Interviewer: The starting design is a 63-residue minibinder against an anti-sigma factor antagonist.

The target sequence is: MTEMKDFPEVNGWTVVPLSGDLDDFAATEVRRLLHFLVDGGAVRLVVDLAAVGFIDSTGLNVLLGAARRARDGNGALRLAGAGPRVRDLIDLTGVAALLPLYPDTAAACV

The binder starts as: SPANKAAKYFTPEETDELLKTLREQLEKVRERYEESAKKDGPSKKLAFIIKVLEELIEDWENQ

Here is the predicted structure of the unmutated complex.
Amino acid sequence: MTEMKDFPEVNGWTVVPLSGDLDDFAATEVRRLLHFLVDGGAVRLVVDLAAVGFIDSTGLNVLLGAARRARDGNGALRLAGAGPRVRDLIDLTGVAALLPLYPDTAAACV
Amino acid sequence: SPANKAAKYFTPEETDELLKTLREQLEKVRERYEESAKKDGPSKKLAFIIKVLEELIEDWENQ
């Protein structure tokens, strides 16, 4: 998914673009990345889902855990740019209350 | 499990609130799935969302 690169900061938000599927295969690396960022002080995260085509329950659990960890650091985790399939999943599972979803990163970073 | 890793950051009260939301949504999506199946045939999208809800509930109940 994503390895060893600097992530842009926009209005105090660290923007983390993901790509591909967020599933069992990606879960360990994405969890590690998000926790590393939060533990390093980047507690205000925007996860950019524009290039993510699919998320399953494992992927949602990664995002839920990271969101809670960011909140424990007095920050937050926001989602941005989800396509229709991913947006429907987030809305219909009801997890949007814990994983607020924005149309794009510009909207998420205000 | 993925839920076990997430759950260590949640209080029992927060876990109960998440489970309540997931169960309420599962009931709503199942009803919508049944209505859609009668009118337009089984929805693959709704079936997948039901599967995700069931897996999340199972994961979080066993924490």
């Amino acid at each position: 998914m994503t390895e060893m690169k600097d992530f842009p900061e926009v209005n105090g938000w660290t923007v983390v673009p993901l790509s591909g599927d967020l599933d069992d295969f990606a879960a360990t690396e994405v969890r590690r990345l998000l926790h590393f960022l939060v533990d390093g002080g980047a507690v205000r995260l925007v996860v950019d889902l524009a290039a993510v085509g699919f998320i399953d329950s494992t992927g949602l659990n990664v995002l839920l855990g990271a969101a809670r960890r960011a909140r424990d650091g007095n920050g937050a985790l926001r989602l941005a740019g989800a396509g229709p399939r991913v947006r429907d999943l987030i809305d219909l599972t009801g997890v949007a209350a814990l994983l607020p979803l924005y149309p794009d990163t510009a909207a998420a970073c205000v | 499990s993925p839920a076990n890793k997430a759950a260590k950051y949640f209080t029992p009260e927060e876990t109960d609130e998440l489970l309540k939301t997931l169960r309420e949504q599962l009931e709503k999506v199942r009803e919508r799935y049944e209505e859609s199946a009668k009118k337009d045939g089984p929805s693959k999208k709704l079936a997948f969302i039901i599967k995700v809800l069931e897996e999340l509930i199972e994961d979080w109940e066993n924490q």

How does it sit?

Designer: All structures and changes in binding here come from computation, not measurement. The binder's third helix lays Phe48, Ile49, Val52, Leu53 and Leu56 across a surface that includes target Phe54, Ser57, Leu60, Leu89, Leu92 and Thr93. On its second helix, Thr21 and Gln25 meet target residues Leu92 to Gly94, while Glu14 pairs with target Arg68. Its first helix places Lys5 near target Arg31, and Tyr9 against target Arg68 and Arg69.

Interviewer: What does the first step, I49R, do?

Designer: It ranks worse than the start, our baseline. Binder Ile49 rests against target Leu89 and Leu92, whereas arginine keeps only Leu92, and binder Thr21 and Gln25 lose contacts too. Despite some new packing elsewhere, a charged side chain probably suits this greasy patch poorly.

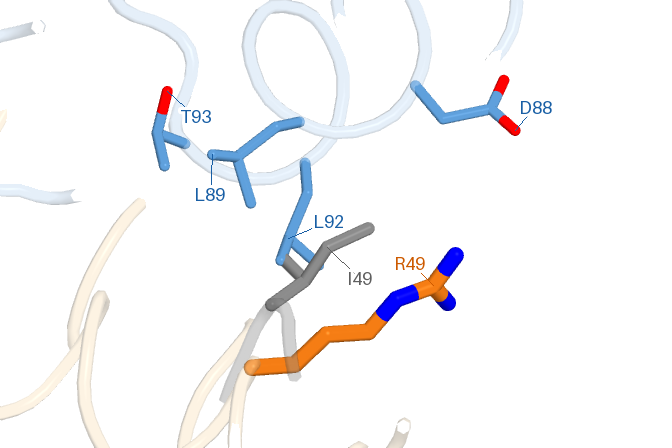
I49R near target Leu89 and Leu92, with the old side chain in gray, the new one in orange and target residues in blue. In every panel, a dashed line is a polar contact in that particular model; only those that persist from model to model count as bonds in the text.

Interviewer: And E14N, on the second helix?

Designer: Predicted binding is weaker. Glutamate forms a salt bridge with target Arg68, but the shorter, neutral asparagine finds no lasting partner, perhaps for lack of reach. Binder Tyr9 also stops packing against that arginine.

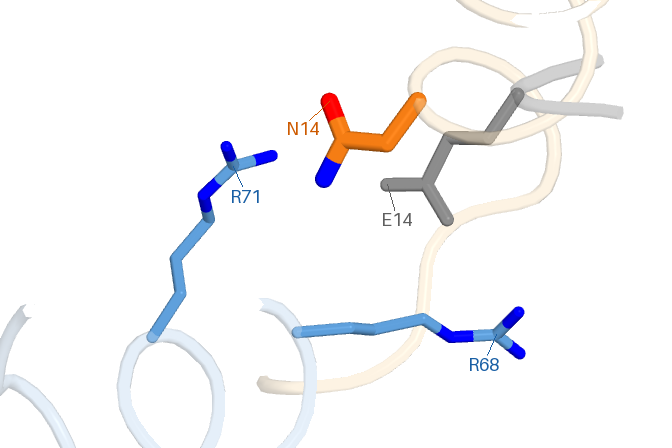
E14N beside target Arg68 and Arg71.

Interviewer: How does D59P fare?

Designer: It ranks far worse. Binder Asp59 only grazes target Asn61, so losing that touch explains little. Proline lacks the backbone hydrogen that helices use for bonding, and it may distort the third helix.

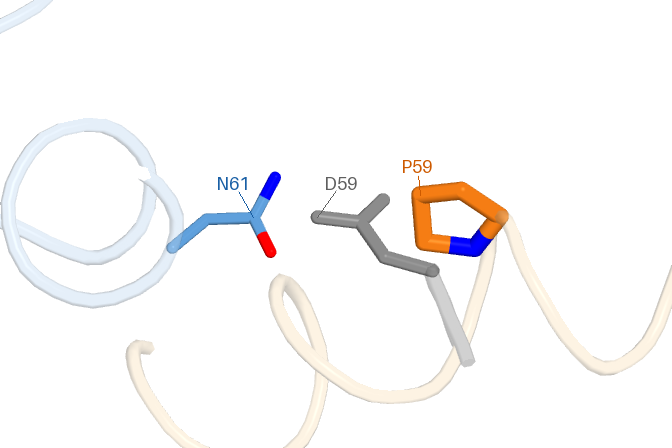
D59P with target Asn61.

Interviewer: What about V29T?

Designer: Predicted affinity is much lower. Valine, on the second helix, brushes target Leu92. Threonine has no stable contact, and binder Gln25 loses its hydrogen bond to that leucine's backbone. Trading a methyl for a hydroxyl may unsettle local packing, though the contacts hardly account for so large a drop.

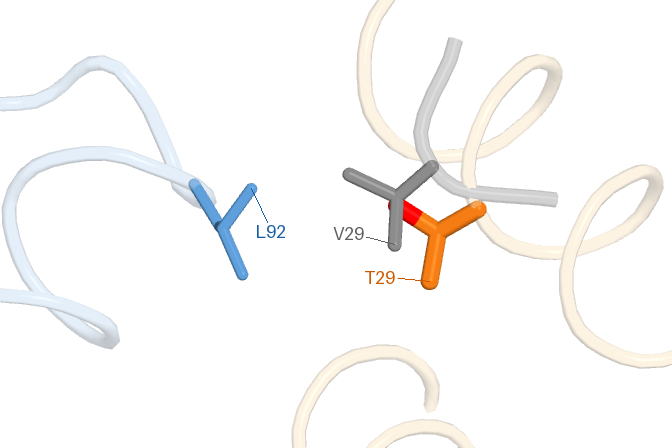
V29T near target Leu92.

Interviewer: What happens with K45E?

Designer: The modelled interface improves, and this becomes the baseline. Lysine, on the third helix, has a salt bridge with target Asp88, while glutamate has no consistent partner at this step, so the contacts don't explain the gain. Attraction to nearby target Arg85 is one possibility.

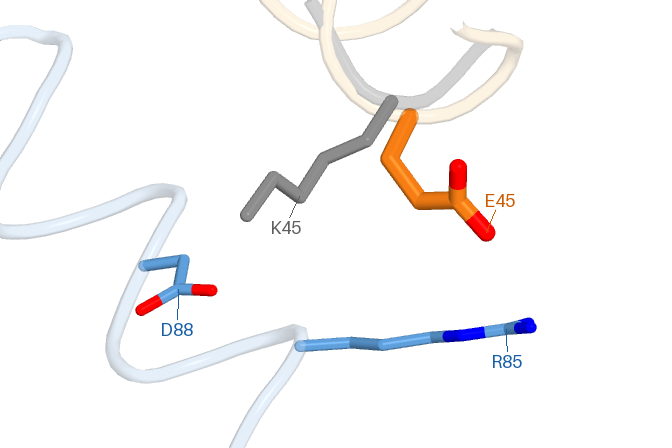
K45E with target Arg85 and Asp88.

Interviewer: With K45E carried forward, what does F48W do?

Designer: The ranking is about the same, so the baseline stays. Phenylalanine lies against target Phe54 and Asp56. The larger tryptophan keeps Phe54 and exchanges Asp56 for target Arg85 and Leu89, apparently an even trade.

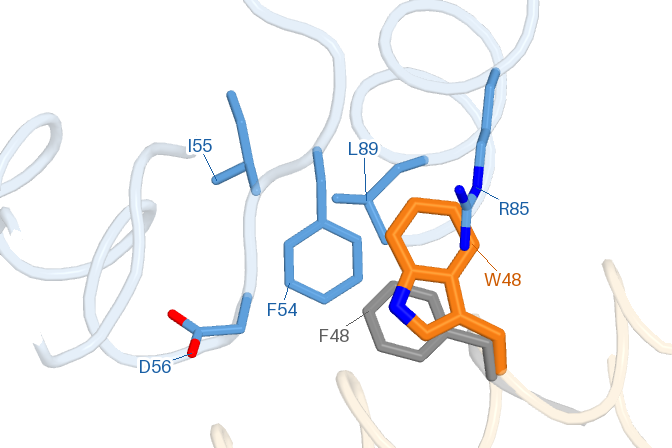
F48W among target Phe54, Asp56, Arg85 and Leu89.

Interviewer: And next door, I49W?

Designer: Predicted binding is far weaker. Like arginine, tryptophan holds target Leu92 but loses Leu89, and binder Gln25 again gives up its hydrogen bond to the target backbone. Being hydrophobic seems insufficient here, and the site probably needs isoleucine's compact shape.

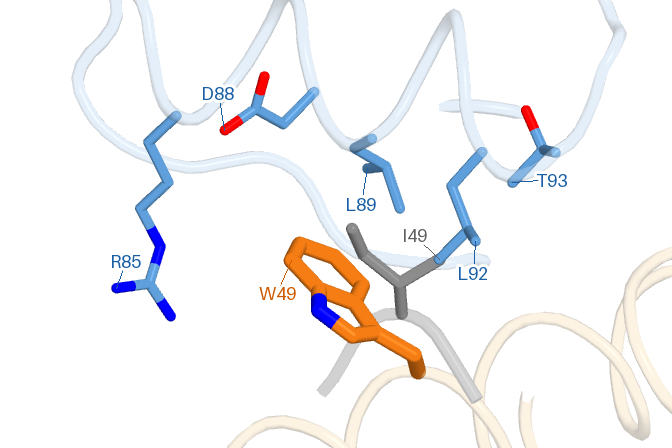
I49W near target Leu89, Leu92 and Thr93.

Interviewer: How does F48H compare with the baseline?

Designer: Predicted affinity is essentially unchanged, and the edit isn't kept. Histidine preserves the packing against target Phe54 and Asp56 and adds a hydrogen bond to the backbone of target Ile55. Binder Glu45, however, now sits near the like charge of target Asp88. Position 48 appears to accept quite different aromatic rings.

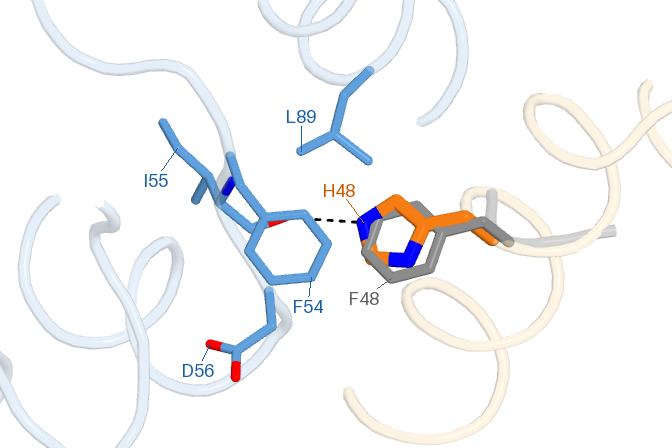
F48H beside target Phe54, Ile55 and Asp56.

Interviewer: What comes of T21D?

Designer: The modelled interface deteriorates sharply. Threonine nestles against Gly94 in a target loop, and aspartate loses that contact. Glycine offers only backbone, so a carboxylate approaching it would probably shed water with no positive charge to compensate.

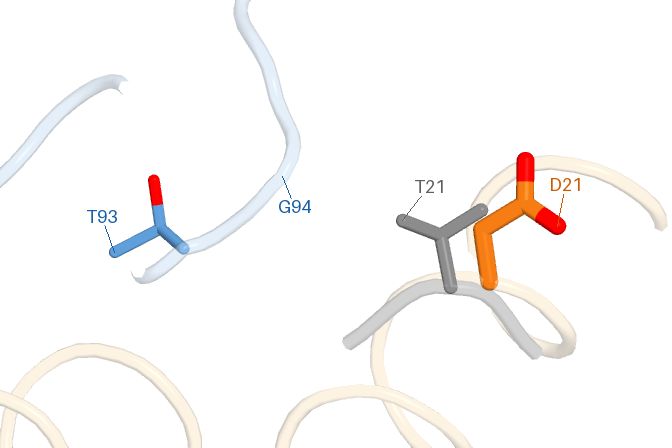
T21D with target Thr93 and Gly94.

Interviewer: What about D59L?

Designer: It ranks worse. In this baseline, binder Asp59 hydrogen-bonds to target Asn61. Leucine still touches that residue but cannot make the bond. Since leucine is comfortable in helices, the loss suggests that the polar contact is useful.

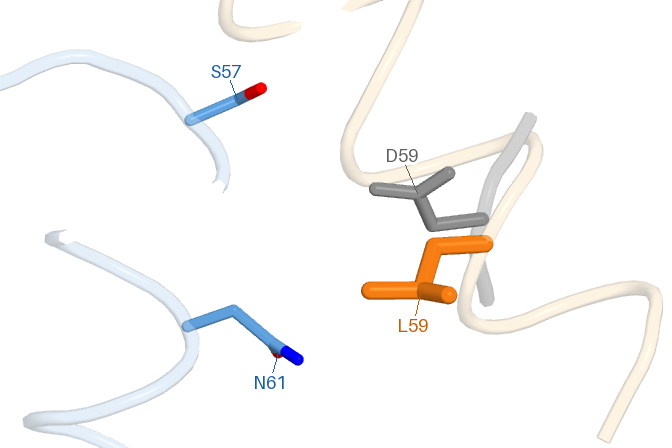
D59L near target Ser57 and Asn61.

Interviewer: And P2E, on the first helix?

Designer: Predicted affinity is higher, so P2E joins K45E in the baseline. Proline has no lasting hold on the target. Glutamate fits against target Ala27, Arg31, Thr58 and Val62 and forms a salt bridge with Arg31, plausibly welcome because that arginine also lies near the positive binder Lys5. Binder Phe10 gains packing against target Leu64 and Leu98 as well.

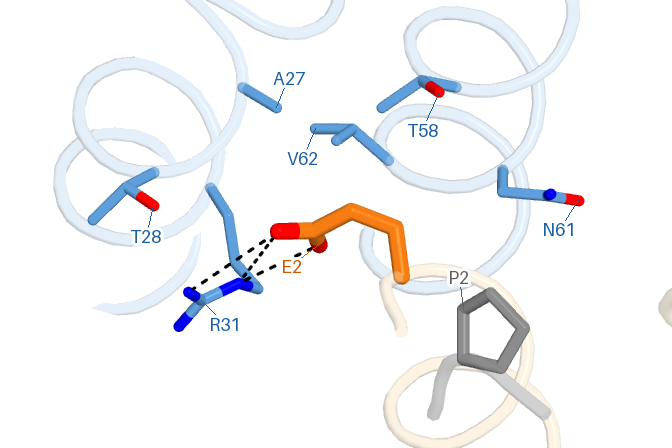
P2E among target Ala27, Arg31, Thr58 and Val62, with the old binder laid onto the new pose.

Interviewer: What does E2K do at that position?

Designer: Predicted binding weakens, and binder Glu2 stays. Lysine retains only target Thr58 from glutamate's contacts and cannot pair with target Arg31. That supports the idea that the negative charge matters, beyond simply removing proline.

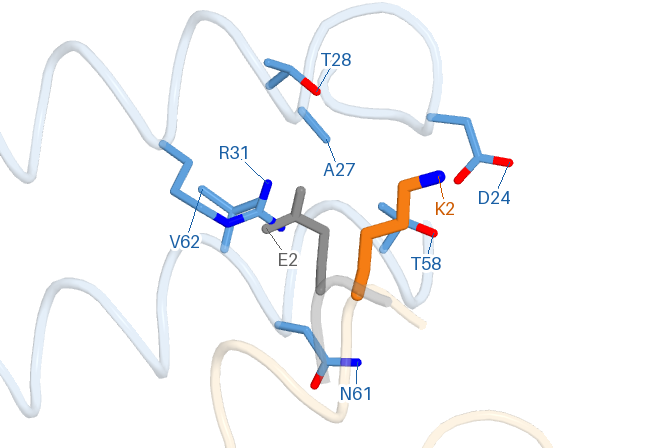
E2K with target Ala27, Arg31, Thr58 and Val62.

Interviewer: How about E55Q?

Designer: It ranks level with the baseline and isn't adopted. Glutamate's hydrogen bond to target Ser57 gives way to simple packing by glutamine, while binder Leu56 picks up target Leu60. That bond seems dispensable when a similarly shaped side chain stays in contact.

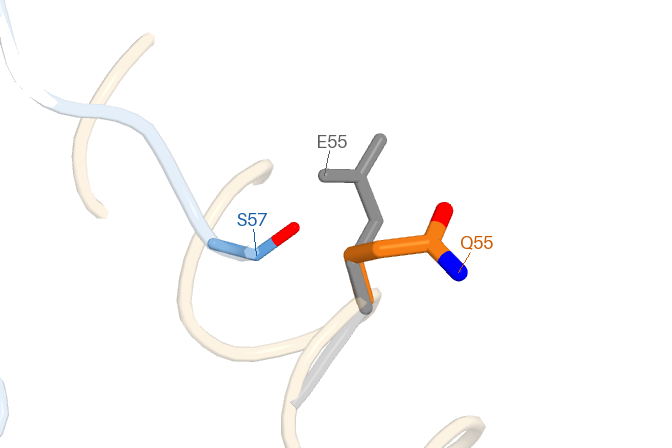
E55Q beside target Ser57.

Interviewer: What is the outcome of L53Y?

Designer: Predicted affinity is far lower. Leucine sits against target Thr93, while tyrosine contacts both Leu92 and Thr93 and hydrogen-bonds to their backbone. But binder Gln25 loses its own bond and packing with target Leu92. The larger ring may displace it, so new hydrogen bonds need not bring a net gain.

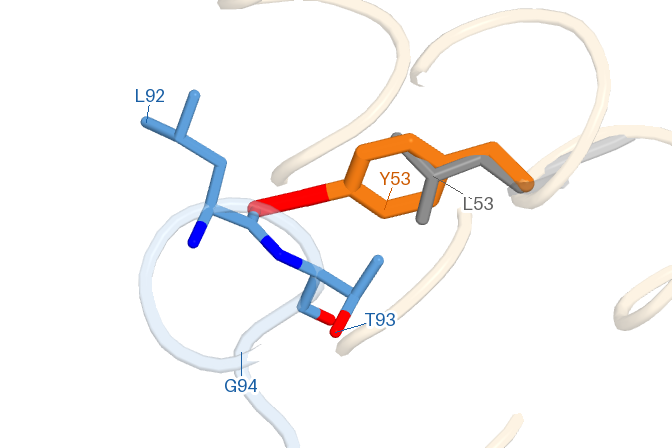
L53Y with target Leu92, Thr93 and Gly94.

Interviewer: And E14Y?

Designer: This step ranks much worse. In the current baseline, binder Glu14 has salt bridges with target Arg68 and Arg71. Tyrosine replaces them with packing against both arginines and target Ala67 and Leu98, plus a hydrogen bond to the backbone of target Leu64. Meanwhile, binder Glu2 and Tyr9 lose some packing, which suggests that the bulky ring shifts the first helix.

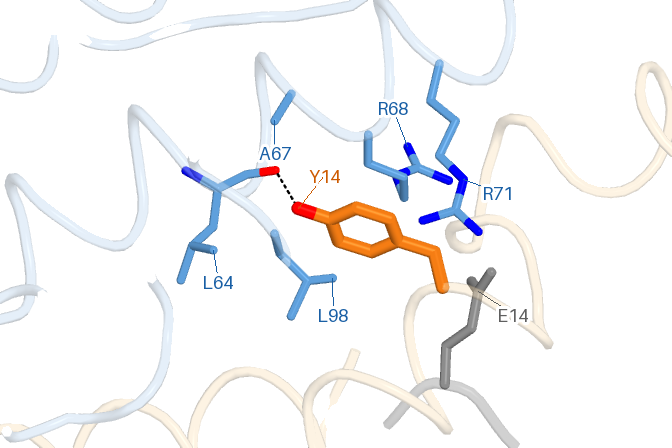
E14Y among target Leu64, Ala67, Arg68, Arg71 and Leu98.

Interviewer: What does L46I change?

Designer: Predicted binding holds about steady, and the baseline stands. Leucine only skims target Leu92, and isoleucine makes no persistent contact. This third-helix position seems peripheral to the interface.

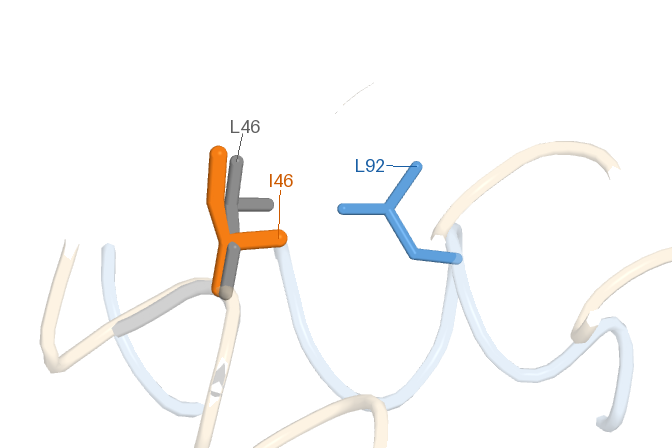
L46I near target Leu92.

Interviewer: How does E14L fare?

Designer: It ranks about the same, so glutamate remains. Leucine gives up the salt bridges with target Arg68 and Arg71 but lies against Arg68, whose side chain has a nonpolar stretch. Packing can apparently substitute for charge pairing here, whereas asparagine, on an earlier baseline, provides neither, and tyrosine may be too large.

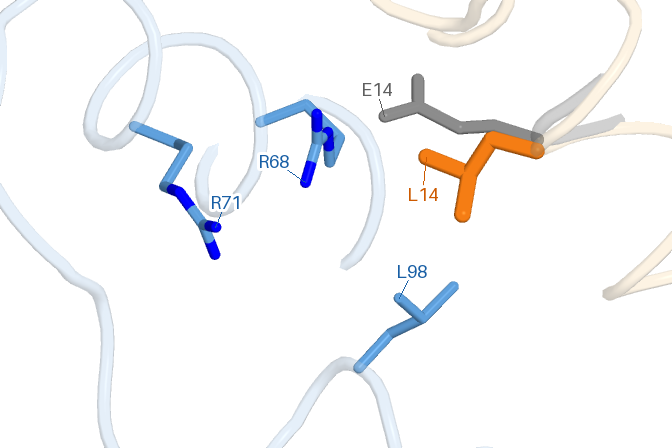
E14L with target Arg68, Arg71 and Leu98.

Interviewer: Which design is best overall?

Designer: The one carrying P2E/K45E, which ranks far better than the start and has a confidently predicted interface. In this complex, binder Glu2 pairs with target Arg31, and binder Glu45 has a salt bridge with target Arg85 that is absent when K45E stands alone.

Its sequence is: SEANKAAKYFTPEETDELLKTLREQLEKVRERYEESAKKDGPSKELAFIIKVLEELIEDWENQ

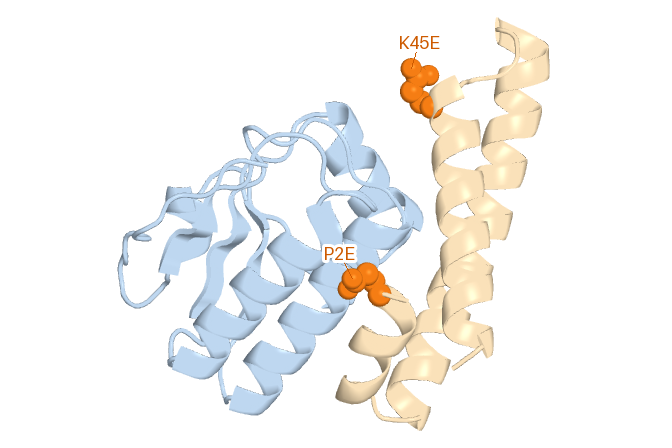
The whole final complex, with the target in pale blue, the binder in pale orange and the P2E/K45E side chains as orange spheres.

Interviewer: So what does this target want from a binder?

Designer: The predictions favor a closely fitted hydrophobic center with acidic residues around it. Binder Ile49 and Leu53 suit the target's Leu89, Leu92 and Thr93 patch, with an aromatic ring at binder position 48 beside target Phe54. They favor keeping binder Thr21 against target Gly94, along with binder Val29. Binder Gln25 is never edited, but its bond to the backbone of target Leu92 disappears in several lower-ranked designs, so it looks worth preserving.

Around that center, they favor glutamate at binder positions 2 and 45, facing target Arg31 and Arg85, and aspartate at 59 for target Asn61. Binder position 14 can meet target Arg68 with either glutamate or leucine, and positions 46 and 55 tolerate conservative edits.

They disfavor bulky replacements at binder positions 49 and 53, asparagine or tyrosine at 14, lysine at 2, aspartate at 21, threonine at 29, and proline or leucine at 59. Above all, they disfavor enlarging a side chain to gain contacts when its neighbors lose theirs.